Biochemist: The surface this nanobody covers is a mostly helical face of a SWIM-type domain-containing protein from Lampyrinae fireflies. Here are the sequences, each numbered consecutively rather than by an antibody scheme.

The target, possibly one domain of the protein: MALVRELSFALLNDAEESYKQNGKFLEEVLQSLHDVFGEVFVKSADFLETGEVVRYETPNAIRAVLKVGNKKEVYTLFDDINFCHCGTFARVLSGEGLLTCEHVLAARLARISGRMKVNRLTDLQYVEFVSDLVDYIKE

The starting nanobody: QVQLQESGGGLVQAGGSLRLSCAASGSTFNSHVMGWYRQAPGKQREFVAISSSEFVILAGSVKGRFTISRDNAKNTVYLQMNSLEPEDTAVYYCNVLQNGQRYWGQGTQVTVSA

Predicted starting complex, target first:
């Protein structure tokens, strides 16, 4: 599982480089993503069409969180961290053979393709924005 | 709620062609992921093709023979199947994925005789 996960992220890095060179997802790249991620890739494509990936960052961009959501649900992610609070990711953690969830994958694809919206916050706004997570942990 | 209406299946000789259609209706006049899966007797349902507003993916076994397209104004997806082989015999299901919810059609039988 760990080796397959590392190879899967290498595929995403290759997809990013290909996108930089070509300005679009090439058919070969899309096929590889579907071969590796399967139905999670199909769900991520739906998410890209019907939802939003928004990066909220401090003025120096050193700290950021991502909100990945649609009208049904919204999740908080951290950039470059393979983790989500969704039910699909619980199956990843239980060892059911999934590599990631549609939210993590959609966020990465949005970054690769320039579909990520960026909201710059003041440092105070950023602290308030993430305060629910901090308050949850303190309890 | 999405409702799917499939058409275009039938019997065809090997080497022939068919065009399947699937119209989505209800609250789905916006862009969404549409596609085709198929299930042969005694086998699991398998991916054939999907189309989104951004891209198209076809299964390797049908690439070069099948083409997927869509008419967003009619909220309809098409599967053009050329150079059909007996191994393509299956029930073909239209599929729509919208806001994380998957909708299936009733299926249309495609039979390819030798």
């Amino acid at each position: 599982m760990a080796l397959v996960r590392e190879l899967s992220f290498a595929l995403l890095n290759d997809a990013e480089e290909s996108y930089k060179q070509n300005g679009k997802f090439l058919e070969e790249v899309l096929q590889s993503l579907h071969d590796v991620f399967g139905e999670v890739f199909v769900k991520s494509a739906d998410f890209l069409e019907t939802g939003e990936v928004v990066r909220y960052e401090t003025p120096n961009a050193i700290r950021a969180v991502l909100k990945v959501g649609n009208k049904k649900e919204v999740y908080t992610l951290f950039d470059d961290i393979n983790f989500c609070h969704c039910g699909t990711f619980a199956r990843v953690l239980s060892g059911e053979g999934l590599l990631t969830c549609e939210h993590v994958l959609a966020a990465r694809l949005a970054r690769i393709s320039g579909r990520m919206k960026v909201n710059r916050l003041t440092d105070l706004q950023y602290v308030e924005f993430v305060s629910d997570l901090v308050d949850y942990i303190k309890e | 709620q999405v409702q799917l209406q499939e058409s275009g299946g039938g019997l065809v000789q090997a080497g022939g062609s068919l065009r399947l259609s699937c119209a989505a209706s209800g609250s789905t006049f916006n862009s969404h992921v549409m596609g085709w899966y198929r299930q042969a007797p005694g086998k699991q349902r398998e991916f054939v093709a999907i189309s989104s507003s951004e891209f198209v993916i076809l299964a390797g076994s049908v690439k070069g023979r099948f083409t997927i397209s869509r008419d967003n104004a009619k909220n309809t997806v098409y599967l053009q199947m050329n150079s059909l082989e007996p191994e393509d015999t299956a029930v073909y299901y239209c599929n729509v994925l919208q806001n994380g919810q998957r909708y299936w059609g009733q299926g249309t039988q495609v039979t390819v005789s030798a």

Structural biologist: On that face, the target's hydrophobic Leu30, Phe41, Val42 and Ala45 lie among charged residues such as Glu39, Lys43, Asp46 and Glu49. The binder meets them mainly with CDR2 and CDR3. All the structures and binding effects here are computed, not measured.

Biochemist: The binder's Arg102, in CDR3, forms a salt bridge with the target's Glu39. What does Arg102Ile do to affinity?

Structural biologist: Lowers it, by prediction, and the binder no longer has a reliable placement. Isoleucine presumably gives up the charge pairing without offering enough contact in exchange. The starting sequence remains the working design.

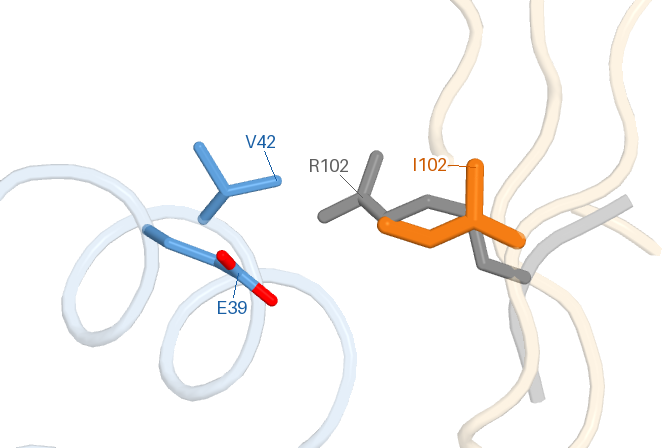
Arg102Ile beside the target's Glu39 and Val42, with the old side chain gray, the new one orange and target residues blue. Here and below, any dashes link polar atoms that lie close in one sampled model; the discussion ignores those that don't recur across predictions.

Biochemist: Ser52 in CDR2 just grazes the target's Glu49. After Ser52Ile, does the nanobody bind more or less avidly?

Structural biologist: Less avidly in the prediction, so we keep serine. The docking is too uncertain to show new contacts, but a larger, branched side chain may crowd this spot.

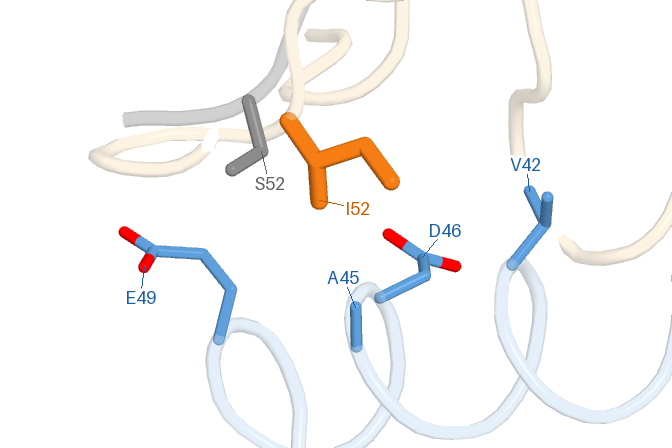
Ser52Ile with the target's Val42, Ala45, Asp46 and Glu49.

Biochemist: Asn99 in CDR3 hydrogen-bonds to the target's Thr50 and has a backbone hydrogen bond with its Asp46. Does Asn99Thr weaken the interaction?

Structural biologist: No, the modelled interaction is essentially unaffected. Threonine keeps the backbone bond and trades the Thr50 bond for contact with the target's Asn70, apparently an even exchange. Asparagine stays.

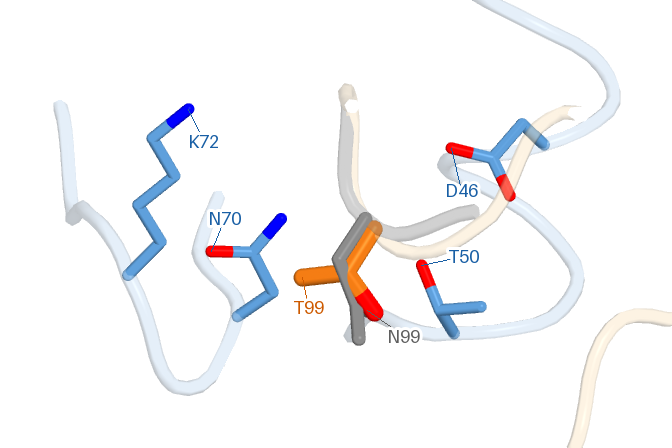
Asn99Thr near the target's Asp46, Thr50, Asn70 and Lys72.

Biochemist: In CDR2, Ile57 rests against the target's Leu30, His34 and Phe41, while Ser52 and Leu58 brush its Glu49 and Gln31, respectively. What does Ser52Ile/Ile57Arg/Leu58Phe do to affinity?

Structural biologist: Predicted affinity falls sharply, no dependable arrangement emerges, and the variant is dropped. Ser52Ile is already unfavorable alone, and arginine may add the cost of a charge in a largely hydrophobic patch, but I can't apportion the loss.

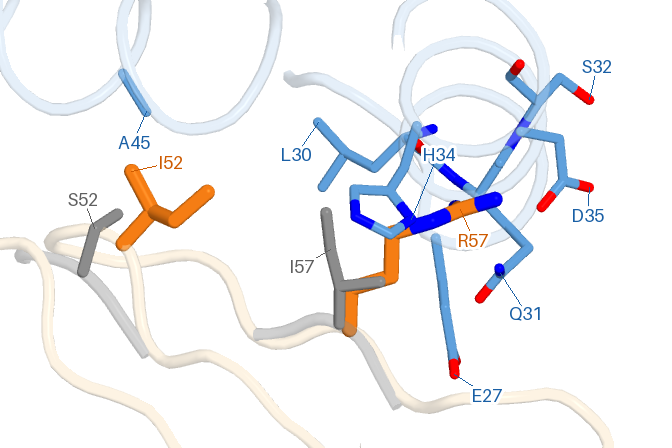
Ile57Arg and Ser52Ile, overlaid on the earlier design's pose, with target residues including Leu30, Gln31, His34 and Ala45.

Biochemist: Asn30 in CDR1 has no lasting target contact. Glu54 in CDR2 lies against the target's Arg115 in a salt bridge, and Arg102 pairs with its Glu39. Is binding more or less avid after Asn30Ser/Glu54Leu/Arg102Phe?

Structural biologist: More avid, the model suggests, and this becomes the working design. Ser30 stays clear of the target. Leu54 nestles against the target's Leu48 and Arg115, and Phe102 spreads across its Glu39, Val42 and Lys43. Elsewhere, the binder loses Tyr37's hydrogen bond to Glu39, Gly100's backbone bond to Asp46 and Ile57's contact with His34.

Long charged side chains have greasy stems, and covering them may outweigh exposed salt bridges. A broad ring could do that at 102 where isoleucine cannot, though no single replacement can take the credit.

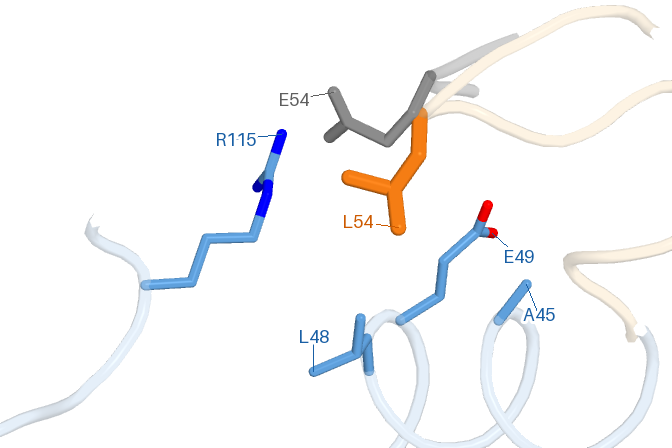
Glu54Leu among the target's Ala45, Leu48, Glu49 and Arg115.

Biochemist: In this working design, Ser52 hydrogen-bonds to the target's Glu49. Does Ser52Ala weaken the interaction?

Structural biologist: No, computed binding hardly moves, and serine is retained. Alanine only skims Glu49, but the binder's Leu54 gains a backbone hydrogen bond to that residue, which may compensate. Given the isoleucine result, small size seems to matter more than the hydroxyl.

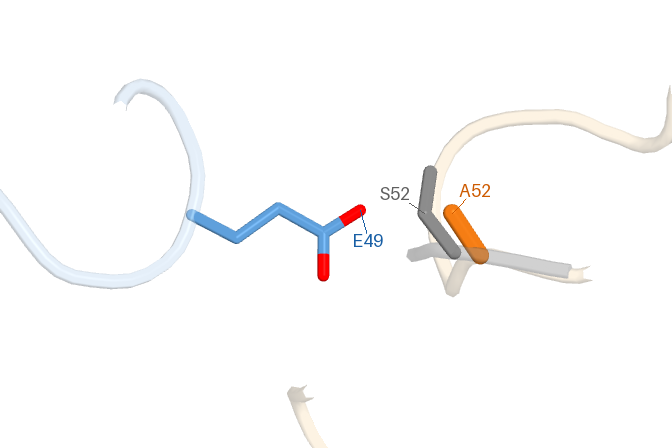
Ser52Ala next to the target's Glu49.

Biochemist: Leu54 contacts the target's Leu48 and Arg115, and Ile57 now meets its Leu30, Gln31 and Phe41. Leu97 in CDR3 lies on its Val42, Lys43 and Asp46. How does Leu54Asn/Ile57Gly/Leu97Met affect affinity?

Structural biologist: It lowers predicted affinity greatly, and the binder's position becomes uncertain. Asparagine is polar and glycine has no side chain, so CDR2 probably loses much of its hydrophobic grip. Methionine's share is unknown. None of these is kept.

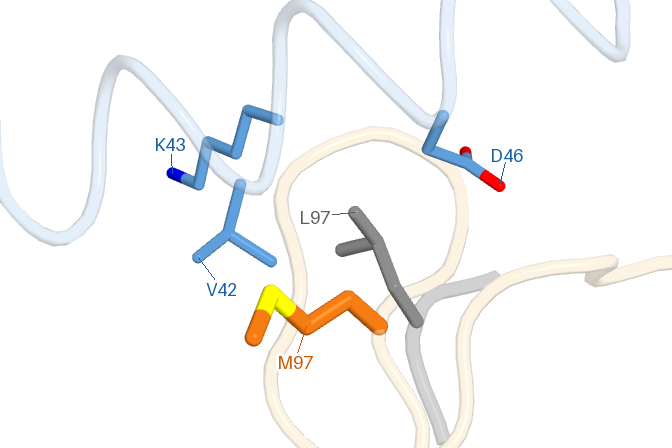
Leu97Met, overlaid on the earlier design's pose, with the target's Val42, Lys43 and Asp46.

Biochemist: Val56 in CDR2 has only a glancing contact with the target's Leu30. Does Val56Ile make binding more or less avid?

Structural biologist: Apparently neither; modelled binding looks unchanged. Isoleucine makes no persistent target contact, so its extra carbon probably has nothing to cover. Valine stays.

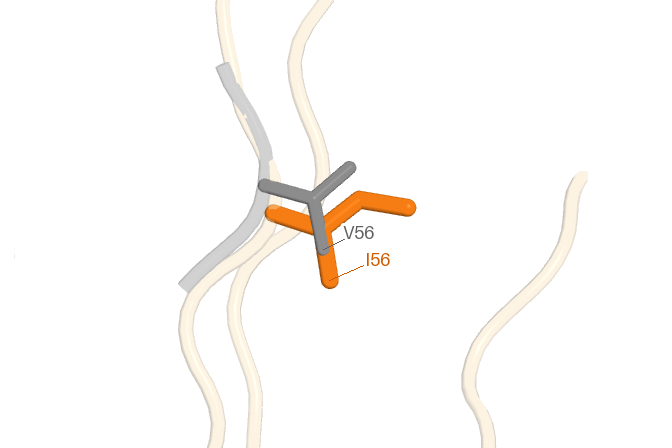
Val56Ile, with no target residue close enough to be drawn.

Biochemist: Back to Leu54, against the target's Leu48 and Arg115. Does Leu54Met loosen the interaction?

Structural biologist: No, it is predicted to be about as strong. Methionine keeps those contacts and also reaches the target's Ala45 and Glu49, while the binder's Val33 gains a backbone hydrogen bond to Asp46. The additions bring no clear benefit, so either hydrophobic side chain seems adequate. We continue with leucine.

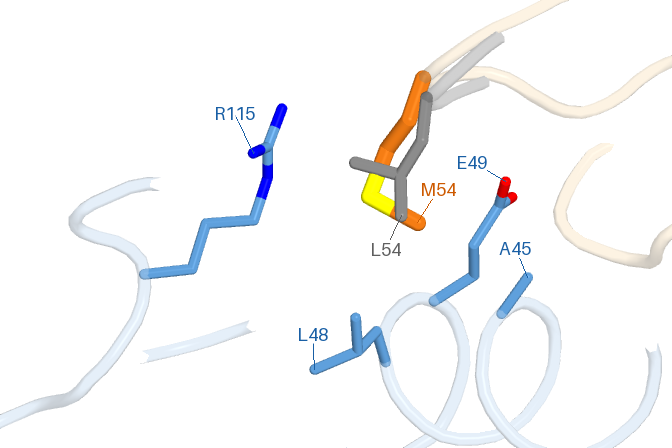
Leu54Met with the target's Ala45, Leu48, Glu49 and Arg115.

Biochemist: Also in CDR2, Ile50 now leans on the target's His34, while Val56 and Ala59 lightly touch its Leu30 and Gln31, respectively. What happens to affinity with Ile50Asp/Val56Tyr/Ala59Tyr?

Structural biologist: It drops steeply in the prediction, with no trustworthy docking, so the working design stands. Burying aspartate's charge could be costly, and the tyrosines may be too bulky, but this variant can't separate those effects.

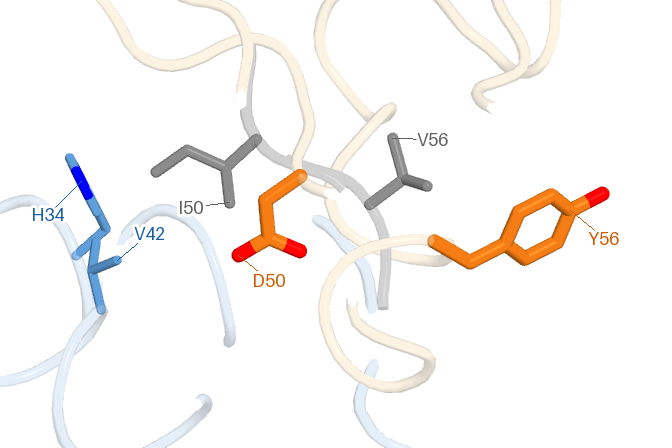
Ile50Asp and Val56Tyr with the target's His34 and Val42.

Biochemist: His32 in CDR1 grazes the target's Asp46, Glu49 and Thr50. Ser52 bonds to its Glu49, and Phe102 covers its Glu39, Val42 and Lys43. After His32Tyr/Ser52Arg/Phe102Lys, is binding more or less avid?

Structural biologist: Far less avid, as computed, and the variant is set aside. The model can't place it with confidence, despite the new positive charges near target glutamates. Crowding at 52 and losing the ring at 102 are plausible causes, though neither is isolated.

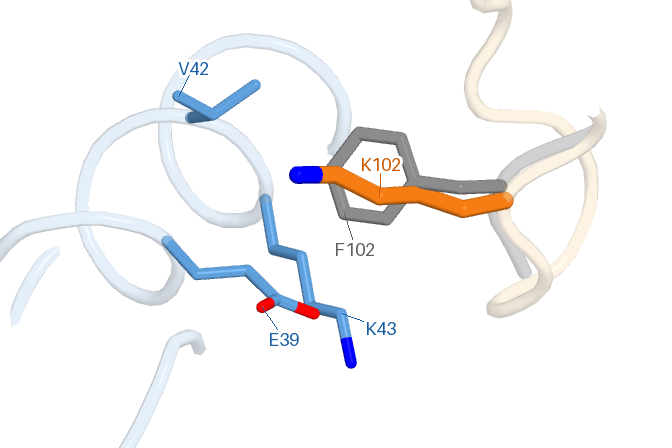
Phe102Lys, overlaid on the earlier design's pose, with the target's Glu39, Val42 and Lys43.

Biochemist: Phe55 in CDR2 sits against the target's Leu30, Phe41 and Ala45. Does Phe55Ser weaken the interaction?

Structural biologist: Yes, the prediction has it weakening severely, with no well-defined binding arrangement. Serine is small and polar and probably leaves that hydrophobic patch unfilled. Since this is a lone replacement, it points to Phe55 as an anchor, and we keep it.

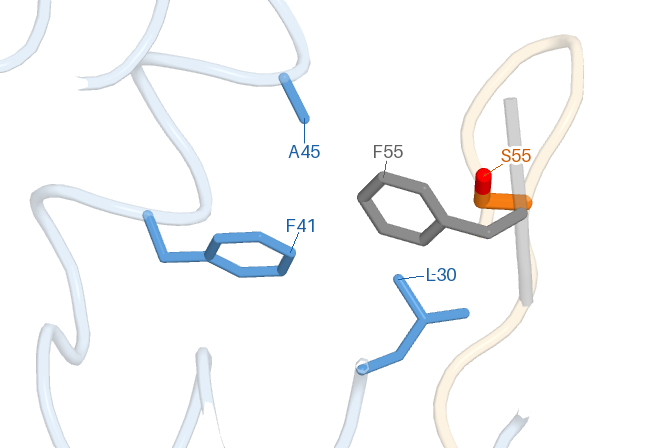
Phe55Ser, overlaid on the earlier design's pose, with the target's Leu30, Phe41 and Ala45.

Biochemist: Nearby, Ile57 touches the target's Leu30, Gln31 and Phe41. What does Ile57Leu do to affinity?

Structural biologist: Raises it, according to the model, so Leu57 joins the working design. It keeps Leu30 and Gln31 and exchanges Phe41 for the target's His34. Leucine is just as hydrophobic but branches farther from the backbone, so the gain probably comes from shape.

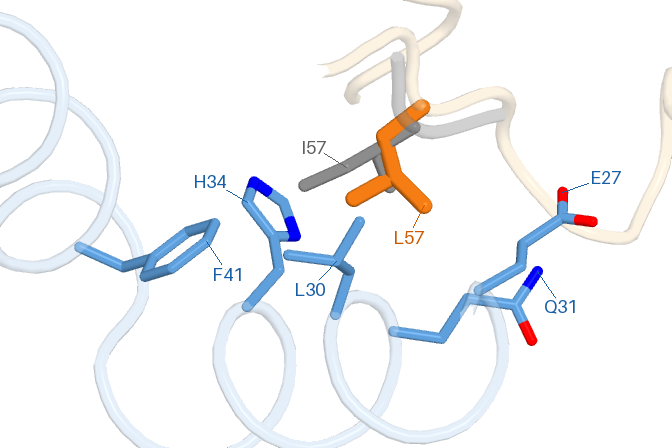
Ile57Leu among the target's Glu27, Leu30, Gln31, His34 and Phe41.

Biochemist: With Leu57 in place, Ser52 only brushes the target's Glu49. Does Ser52Ala now make binding more or less avid?

Structural biologist: Neither, it seems; predicted binding holds steady. Alanine makes the same light contact, again suggesting that the hydroxyl is dispensable. Serine remains.

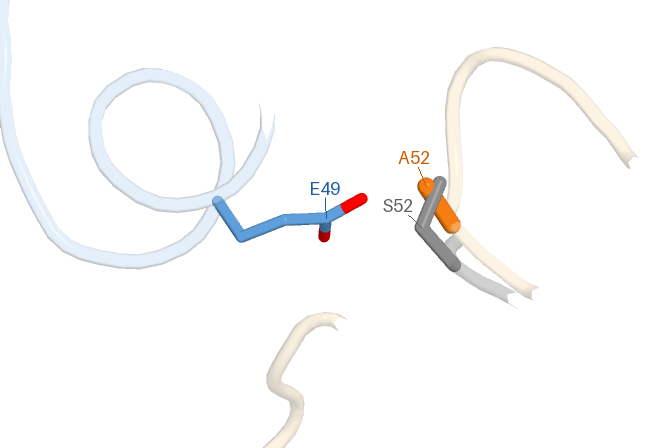
Ser52Ala alongside the target's Glu49.

Biochemist: Phe55 still meets the target's Leu30, Phe41 and Ala45, and Leu97 its Val42, Lys43 and Asp46. Asn99 now just reaches its Lys72. Does Phe55Ile/Leu97Arg/Asn99Trp weaken the interaction?

Structural biologist: Yes, the computed interaction is much weaker, and we leave this variant behind. Ile55 touches the same residues as the ring did. Arg97 forms a salt bridge with the target's Glu39 and keeps Val42 and Asp46, while Trp99 lies against its Thr50 and Lys71. However, the binder's Leu54 loses Leu48, its Phe102 loses Glu39, and its framework Lys63 loses a salt bridge to Glu27. Isoleucine may underfill the patch, or the larger CDR3 residues may shift the binder.

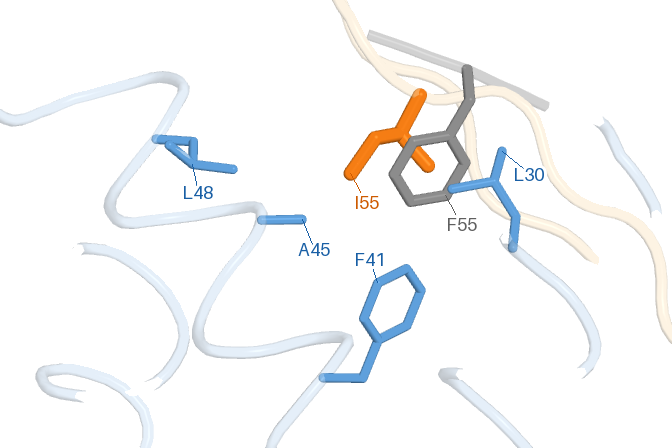
Phe55Ile with the target's Leu30, Phe41, Ala45 and Leu48.

Biochemist: Val33 in CDR1 contacts the target's Asp46. Ser53 in CDR2 has backbone and side-chain hydrogen bonds with its Glu49, and Gly100 in CDR3 skims its Lys43. What does Val33Ile/Ser53Leu/Gly100Asn do to affinity?

Structural biologist: Predicted affinity rises, and all three are carried forward. Ile33 adds the target's Val42 and Ala45. Leu53 keeps the backbone bond and lies along Glu49, to which Leu54 gains a backbone bond too. Asn100 rests against the target's Lys43 and Phe47, with a backbone hydrogen bond to Lys43 and a hydrogen bond to its Glu102. Fuller packing and new polar contacts may both help, but their shares are unresolved.

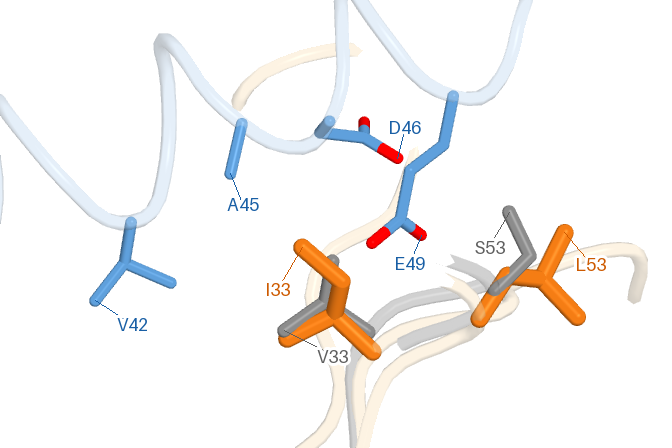
Val33Ile and Ser53Leu with the target's Val42, Ala45, Asp46 and Glu49.

Biochemist: Which design is best overall?

Structural biologist: That one, carrying Asn30Ser/Val33Ile/Ser53Leu/Glu54Leu/Ile57Leu/Gly100Asn/Arg102Phe. It is predicted to bind far better than the start, although confidence in its interface is only moderate.

Its sequence: QVQLQESGGGLVQAGGSLRLSCAASGSTFSSHIMGWYRQAPGKQREFVAISSLLFVLLAGSVKGRFTISRDNAKNTVYLQMNSLEPEDTAVYYCNVLQNNQFYWGQGTQVTVSA

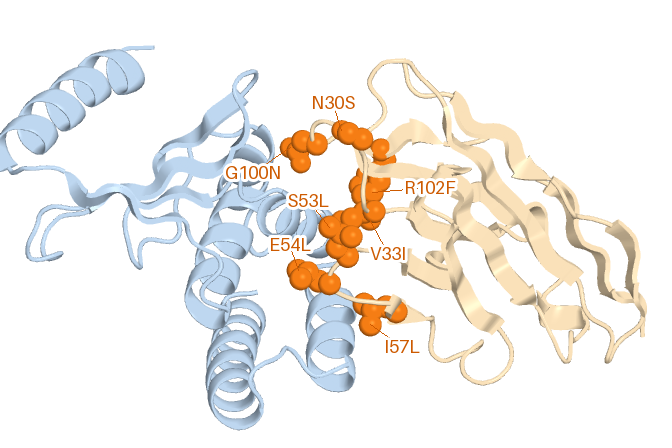
The whole final complex, with the target pale blue, the binder pale orange and side chains that differ from the start as orange spheres.

Biochemist: So what does this target want from a binder?

Structural biologist: The predictions favor well-fitted hydrophobic side chains, even beside charged target residues. The clearest evidence is for Phe55 over the target's Leu30, Phe41 and Ala45, and Leu57 by its Leu30, Gln31 and His34. Position 54 takes leucine or methionine, and 52 should be small, serine or alanine.

Ile33, Leu53, Phe102 and the hydrogen-bonding Asn100 are favored too, though only as parts of combinations. Ile50 and Leu97 cover the target's Val42, while the framework's Phe47 and Lys63 meet its His34 and Glu27.

The predictions argue against shrinking 55, adding bulk at 52 or putting isoleucine at 102. More tentatively, they discourage charges at 50, 57 and 97, where this target seems to prefer a snug nonpolar fit.